# Mutating a nanobody against ApaG, round by round

The target is the bacterial Co2+/Mg2+ efflux protein ApaG: MSVKNNNISIKVISHFVKSRSSPENSIFLFSYDVKIKNNGDSEVQLLSRYWHIQDGDGNVEEVRGPGVIGLQPLIKPRMTFEYSSFCPLKTPLGIMSGSYQMKLKSEETFDAPIPAFSLHATEHID

The starting nanobody, numbered sequentially along its chain, is: QVQLVESVGGLVQPGDSLRLSCAASGPFSRIYGVAWFRQVPGKEREFVSHISWGGAKLYADSVEGRFTISRDSAKRTVYLQMNTLAPEDTAAYYCAAQYKPGSDLTSTGEFDSWGQGTLVTVSS

In silico complex, binder last:
């Protein structure tokens, strides 16, 4: 097995979705675009996701589930997989982080960490 | 039976952009995803990009950052925006639809319906 630490690159960009948010009702919707690139020599299959979501009041929600958006993609060496999803918060600020559980051809699994990124509503400057 | 029709390709210069479309007709609800493949004479079909109906995308290394796949569900059409074209992108481009979820989206065997193909030529 030739999988090395950090051979999976994960980048996330978030956006505030103003048209589907209602600050007066404490609804702040964010979208996030994920890019997963396999820089390793072996293919991996994304099995499951884990998200740690902290809002501006310090409340934490954790999400675990199979795949992403109903998929468990096989990502071959040097390929890039992209998807988007949404995260509702009750506050205009928050932080997301997590991991993807990946499976090698050997059936061995590992977690690919998702670097923490901020959720920030552009119309809230406090 | 889903039928796929690619737009007309073209002859372009290096650095140019071109947008291909793939229109689906028939039982659209059967489609789990659409891919673009390309083929240079004498070589096997090469995976380019894939989009699932949920919006997830997959790109081959050779096109990542230059090509963008997208869809318009109302028009039942998938697009391939090809930017910064180079002579190496010259090929017949095929769209293909899959009717069942699959893990290896780069394999031609995962796709059930194929378009007729359209030629893109990038000259100097």
């Amino acid at each position: 097995m030739s999988v090395k630490n950090n051979n999976i690159s994960i980048k996330v960009i978030s956006h505030f979705v103003k048209s589907r948010s209602s600050p007066e009702n404490s609804i702040f919707l964010f979208s996030y675009d994920v890019k997963i690139k396999n820089n390793g020599d072996s293919e991996v299959q994304l099995l499951s996701r884990y998200w740690h979501i902290q809002d501006g009041d310090g409340n934490v929600e954790e999400v675990r589930g199979p795949g992403v958006i109903g998929l468990q993609p096989l990502i071959k060496p040097r390929m890039t997989f992209e998807y988007s999803s949404f995260c509702p918060l009750k506050t205009p600020l928050g932080i997301m982080s997590g991991s993807y559980q990946m499976k090698l051809k050997s059936e061995e699994t590992f977690d690919a960490p998702i670097p923490a990124f901020s959720l920030h509503a552009t119309e809230h400057i406090d | 039976q889903v039928q796929l029709v690619e737009s007309v390709g073209g002859l372009v210069q290096p650095g140019d952009s071109l947008r291909l479309s793939c229109a689906a007709s028939g039982p659209f609800s059967r489609i789990y995803g659409v891919a673009w493949f390309r083929q240079v004479p004498g070589k096997e079909r090469e995976f380019v990009s894939h989009i699932s109906w949920g919006g997830a995308k997959l790109y081959a290394d050779s096109v990542e950052g230059r090509f963008t796949i997208s869809r318009d569900s109302a028009k039942r059409t998938v697009y391939l925006q090809m930017n910064t074209l180079a002579p190496e992108d010259t090929a017949a481009y095929y769209c293909a639809a899959q009717y069942k979820p699959g893990s290896d989206l780069t394999s031609t065997g995962e796709f059930d319906s194929w378009g007729q193909g359209t030629l893109v030529t990038v000259s100097s």

Every structure and binding effect described here is a computational prediction, not a measurement.

## 1. Trp53Asp

What affinity change is expected from Trp53Asp?

Result: A predicted increase, making this variant the current lead.

Neither side chain at this CDR2 position makes steady contact with ApaG. Elsewhere, the binder's Ala56 loses contact with target Ile69, and its Ser103 loses a backbone hydrogen bond to target Leu74. These losses don't explain the gain, though aspartate may suit an exposed spot better than bulky tryptophan.

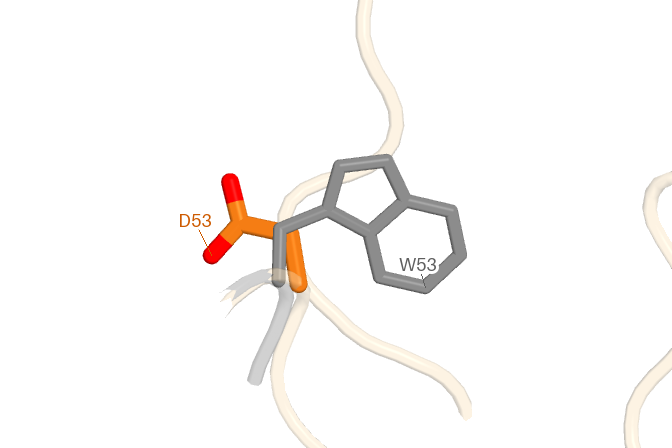
Trp53Asp, with the old side chain in gray and the new in orange; target residues, blue in these close-ups, are too distant to appear. Here and below, any dashes link polar atoms that lie close in one sampled model; the description keeps to bonds found in a majority of the models.

## 2. Gly54Leu

Is Gly54Leu likely to improve, impair or maintain binding?

Result: It likely impairs binding, and the current lead stays.

Gly54 in CDR2 only grazes ApaG's Ile69. Leucine packs against both Ile69 and Leu71, a reasonable hydrophobic match, but the binder's Leu58 comes away from target Met79. The loop may need glycine's flexibility or small size to sit properly.

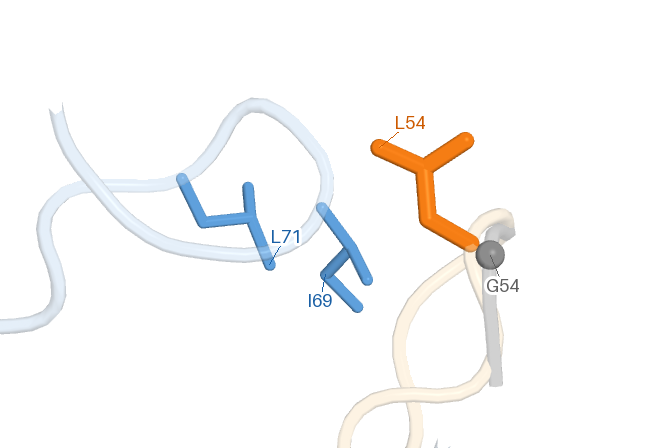
Gly54Leu beside target Ile69 and Leu71.

## 3. Ala56Ser

Is binding preserved in the Ala56Ser variant?

Result: No, predicted binding is greatly reduced.

Ala56 in CDR2 rests against ApaG's Phe81. Serine keeps that contact, but the binder's Leu58 again loses target Met79. A hydroxyl is probably costly on this hydrophobic surface, where it would give up water without gaining a hydrogen-bond partner.

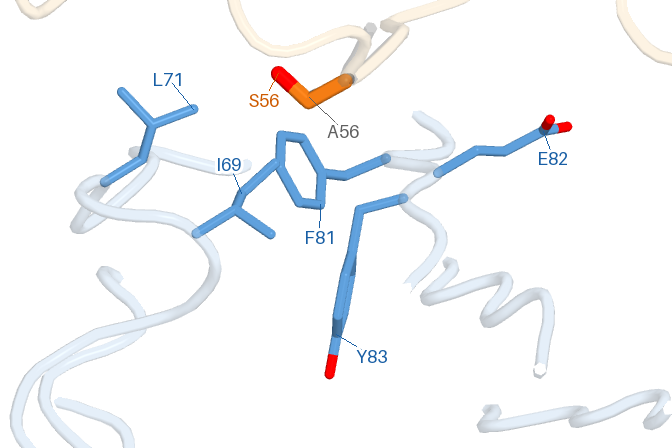
Ala56Ser with target Ile69, Leu71, Phe81, Glu82 and Tyr83.

## 4. Glu110Ser

Does Glu110Ser strengthen the binder's hold on the target?

Result: Yes, modelled binding is much stronger. This becomes the current lead, with Trp53Asp retained.

Position 110 in CDR3 has no steady target contact before or after. The change shows up at the binder's Ser103, which regains its backbone hydrogen bond with ApaG's Leu74 and adds hydrogen bonds to Gln45 and the backbone of Gln72. Removing the glutamate may let CDR3 settle into a better-fitting shape.

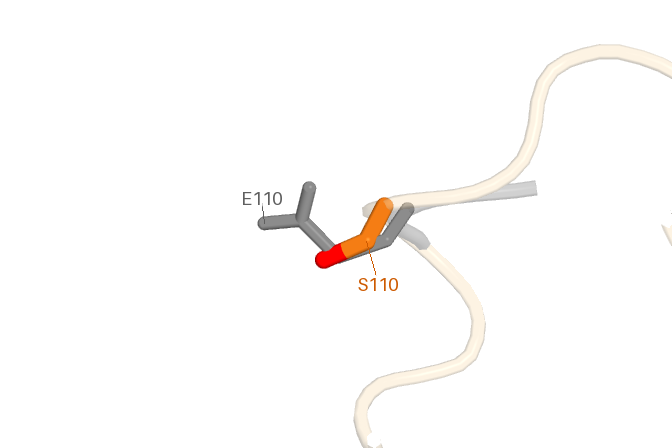
Glu110Ser, with no target residue near enough to draw.

## 5. Gly54Leu

Is there reason to worry about Gly54Leu in the current lead?

Result: Yes, binding is predicted to worsen sharply.

Leucine again turns a glancing contact with ApaG's Ile69 into packing on Ile69 and Leu71. This time nothing is lost elsewhere, so the contacts don't account for the drop. A setback in both backgrounds suggests that glycine's backbone freedom matters more to CDR2 than added hydrophobic surface.

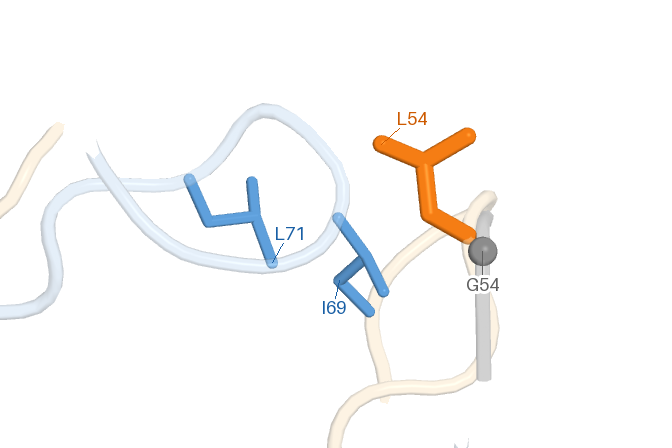
Gly54Leu next to target Ile69 and Leu71.

## 6. Tyr32Leu

What does Tyr32Leu do to the interaction?

Result: It loosens the predicted interaction.

Neither residue at this CDR1 position steadily touches ApaG, yet the binder's Ser103 loses its hydrogen bonds to target Gln45 and Gln72. The tyrosine ring may help support CDR3 in a way that leucine cannot.

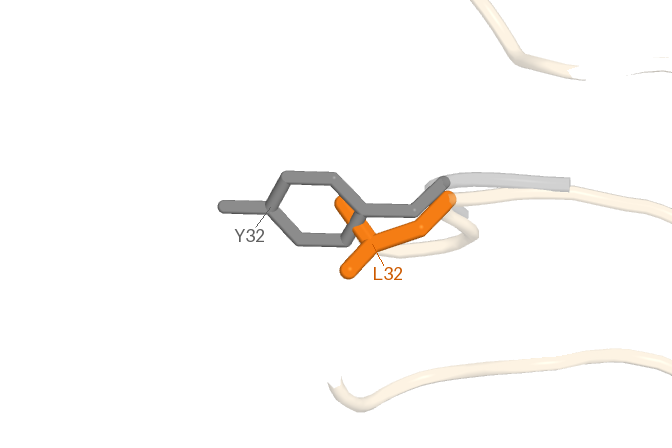
Tyr32Leu, with no target residue within drawing range.

## 7. Ser103Gln

How is affinity expected to change with Ser103Gln?

Result: A decrease is predicted.

Glutamine at this CDR3 position still hydrogen-bonds to ApaG's Gln45, but gives up serine's bonds to the backbones of Gln72 and Leu74. Both side chains are polar, so length is the likely issue: short serine lets the loop lie close to the target's main chain.

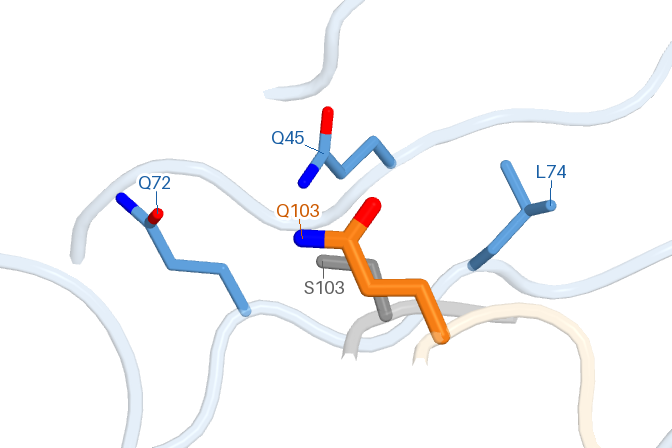
Ser103Gln with target Gln45, Gln72 and Leu74.

## 8. Ala56Met

Would Ala56Met improve, impair or maintain binding?

Result: It likely impairs binding severely.

In the current lead, Ala56 packs against ApaG's Ile69 and Phe81. With methionine, no reliable bound arrangement emerges. Since serine also fares badly, this site seems to require a side chain that is both small and nonpolar.

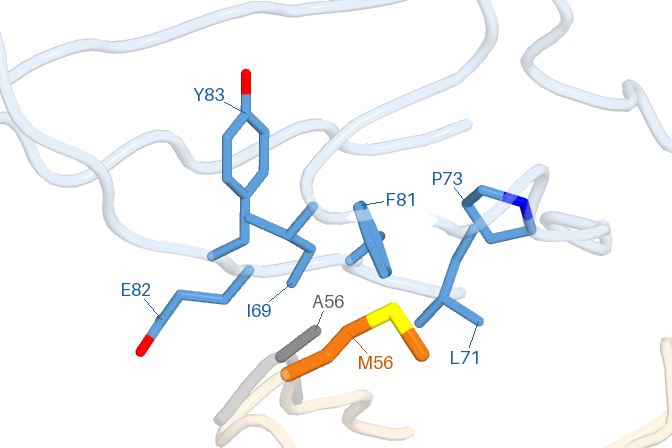
Ala56Met among target residues including Ile69, Leu71, Pro73 and Phe81.

## 9. Ser52Arg

Does the Ser52Arg variant preserve binding?

Result: No, computed binding falls steeply.

Ser52 in CDR2 just brushes ApaG's Leu71. Arginine packs against it, and the binder's Asp61 gains a backbone hydrogen bond with target Arg78. However, the binder's Ser103 loses its bonds to Gln45, Gln72 and Leu74. A larger, charged residue here may shift the nanobody at CDR3's expense.

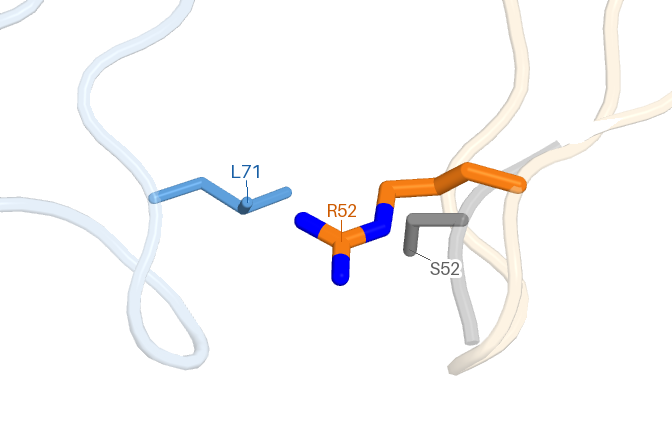
Ser52Arg beside target Leu71.

## 10. Ser107Pro

Does Ser107Pro give the binder a firmer grip?

Result: No, predicted binding gets much weaker.

Ser107 in CDR3 makes only marginal contact with ApaG's Lys76, yet the proline variant cannot be placed on the target with confidence. Proline restricts the backbone and removes an amide hydrogen, which could distort the loop beside the binder's Thr106, a direct partner of Lys76.

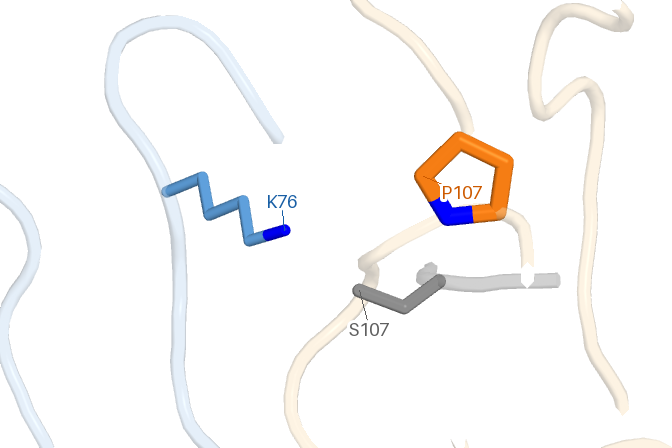
Ser107Pro near target Lys76, with the variant overlaid on the earlier design's pose.

## 11. Gly55Tyr

Should Gly55Tyr be a concern for binding?

Result: Yes, a large loss of binding is predicted.

Like glycine, tyrosine at this CDR2 position hardly touches ApaG's Glu82, so the ring adds no useful packing. Meanwhile, the binder's Ser103 loses its hydrogen bond to target Gln72. As at position 54, the loop's shape may depend on glycine.

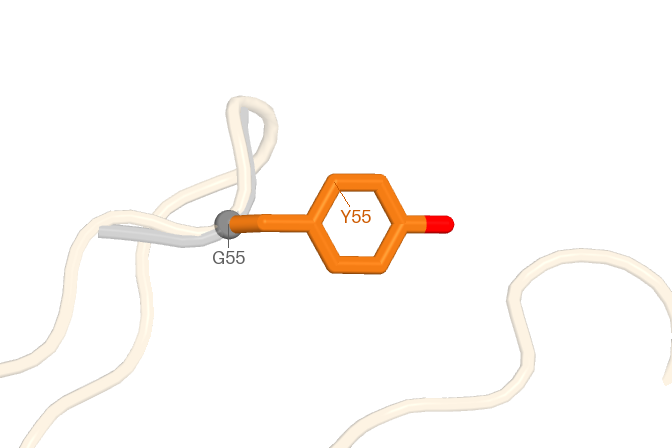
Gly55Tyr, with no target residue close enough to show.

## 12. Leu58Lys

How does Leu58Lys affect the interaction with ApaG?

Result: It loosens the modelled interaction considerably.

Leu58 in CDR2 packs against the target's Met79 and Phe81, side chains that share one face of a strand. With lysine, the binding mode becomes uncertain. The likely cause is a charge placed on a hydrophobic patch that leucine covers well.

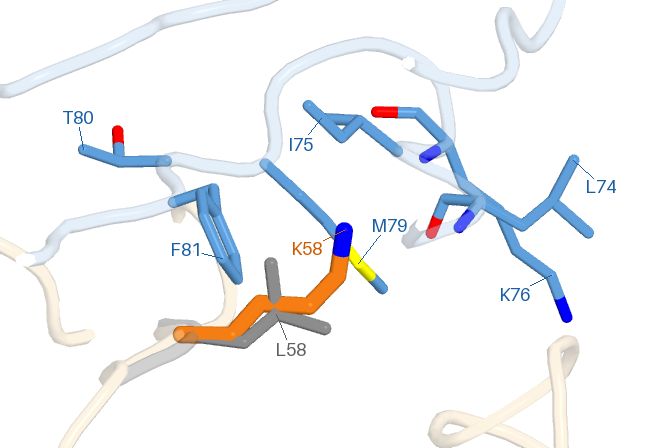
Leu58Lys overlaid on the earlier design's pose, near target residues including Met79 and Phe81.

## 13. Asp104Glu

What is the expected affinity change for Asp104Glu?

Result: The prediction shows none to speak of, so the current lead keeps Asp104.

Both acids at this CDR3 position pack against ApaG's Leu74 and form a salt bridge with Lys76. The longer glutamate also approaches the like charge of target Glu43, with no evident net cost. The position appears to tolerate a little extra length.

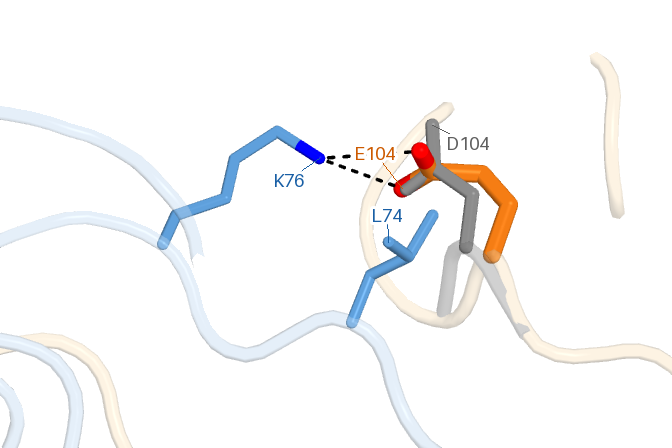
Asp104Glu with target Leu74 and Lys76.

## 14. Ser52Asp

Should Ser52Asp improve binding, impair it or maintain it?

Result: It likely impairs binding by a wide margin.

Serine's light contact with ApaG's Leu71 gives way to a complex with no dependable pose. Arginine and aspartate carry opposite charges and both do poorly, suggesting that the space beside this leucine suits a small, neutral residue.

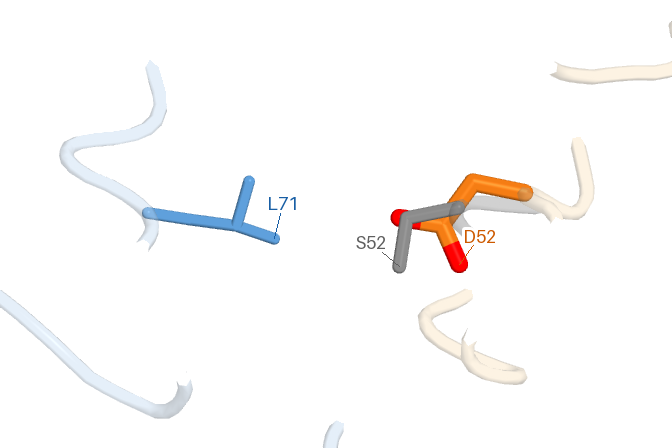
Ser52Asp next to target Leu71.

## 15. Thr106Arg

Is binding retained with Thr106Arg?

Result: No, it is predicted to be heavily reduced.

Thr106 in CDR3 serves polar and nonpolar partners at once, hydrogen-bonding to ApaG's Lys76 and packing against Met79. The arginine variant has no convincing docked position. Its long, positive side chain probably crowds the site and repels the lysine.

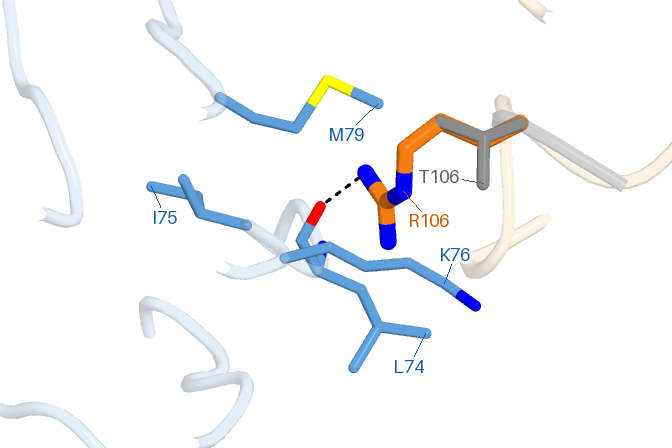
Thr106Arg with target Leu74, Ile75, Lys76 and Met79.

## 16. Leu58Arg

Does Leu58Arg strengthen the hold on ApaG?

Result: No, computed binding is far weaker.

Leucine's packing on target Met79 and Phe81 is again replaced by an uncertain binding mode. Arginine can stack on aromatic rings, but any such benefit seems too small to pay for bringing a charge onto this patch.

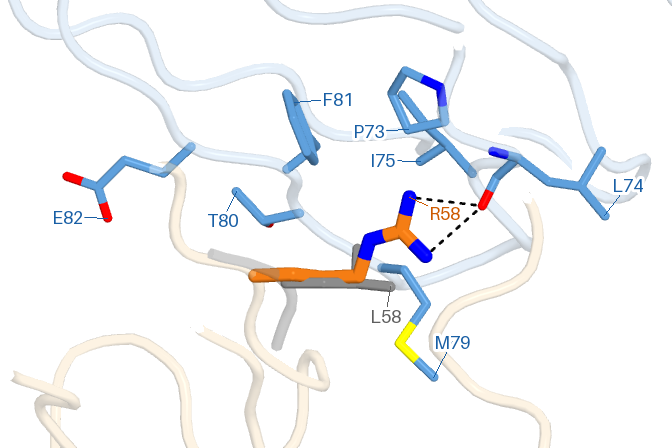
Leu58Arg among target residues including Leu74, Met79, Thr80 and Phe81.

## 17. Gly102Ser

Is Gly102Ser anything to worry about?

Result: No, it is predicted to enhance binding. It joins Trp53Asp and Glu110Ser in the current lead.

Gly102 in CDR3 has no steady target contact, and serine only skims ApaG's Leu71. The binder's Asp104 even loses its salt bridge with target Lys76, so the contacts offer little explanation. Serine may steady the loop next to Ser103.

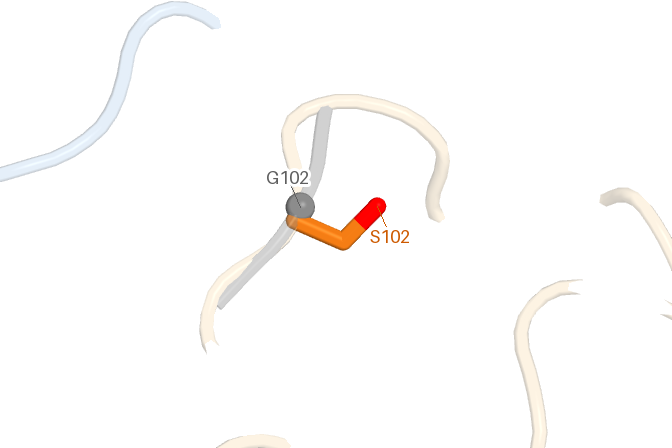
Gly102Ser, with no target residue near enough to appear.

## 18. Leu58Glu

What does Leu58Glu do to the interaction with the target?

Result: It greatly loosens the predicted interaction.

Glutamate in place of the leucine on ApaG's Met79 and Phe81 leaves no trustworthy pose, just as lysine and arginine do. With either sign of charge faring so badly, the hydrophobic character of position 58 is probably what counts.

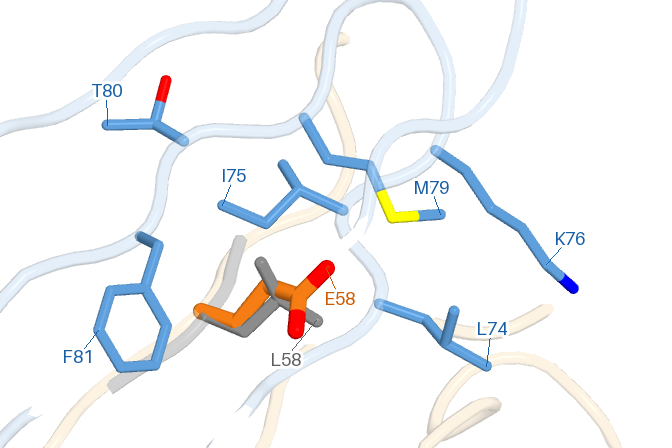
Leu58Glu overlaid on the earlier design's pose, near target residues including Met79 and Phe81.

## The best design

The best design carries Trp53Asp + Gly102Ser + Glu110Ser. It has a confidently modelled interface and is predicted to bind much better than the starting nanobody.

Its sequence is: QVQLVESVGGLVQPGDSLRLSCAASGPFSRIYGVAWFRQVPGKEREFVSHISDGGAKLYADSVEGRFTISRDSAKRTVYLQMNTLAPEDTAAYYCAAQYKPSSDLTSTGSFDSWGQGTLVTVSS

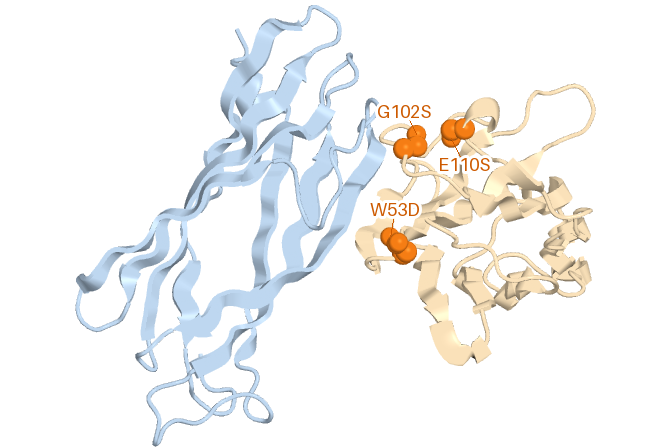
The final complex, with ApaG in pale blue, the binder in pale orange and the mutated side chains as orange spheres.

## What ApaG wants from a binder

The predictions favor nonpolar cover for the target's Met79, Phe81 and Ile69. The binder's Leu58 spans Met79 and Phe81, small Ala56 fits against Ile69 and Phe81, and framework Phe47 also rests on Met79.

Alongside that patch, the binder's Lys57 and Tyr59 form backbone hydrogen bonds with target Glu82 and Thr80, and framework Asp61 makes a salt bridge with target Lys37. These binder positions go unmutated, so their side-chain preferences remain open.

In CDR3, the predictions favor short hydroxyl residues: Ser103 for ApaG's Gln45 and the backbones of Gln72 and Leu74, and Thr106 for Lys76 and Met79. Position 104 accepts either acid, and its salt bridge appears dispensable.

The modelled gains come from small polar residues at binder positions 53, 102 and 110, which have little or no target contact and may act through loop shape. The predictions favor keeping Tyr32, Gly54 and Gly55, and avoiding charge at 52 or 58, added bulk or polarity at 56, long side chains at 103 or 106, and proline at 107.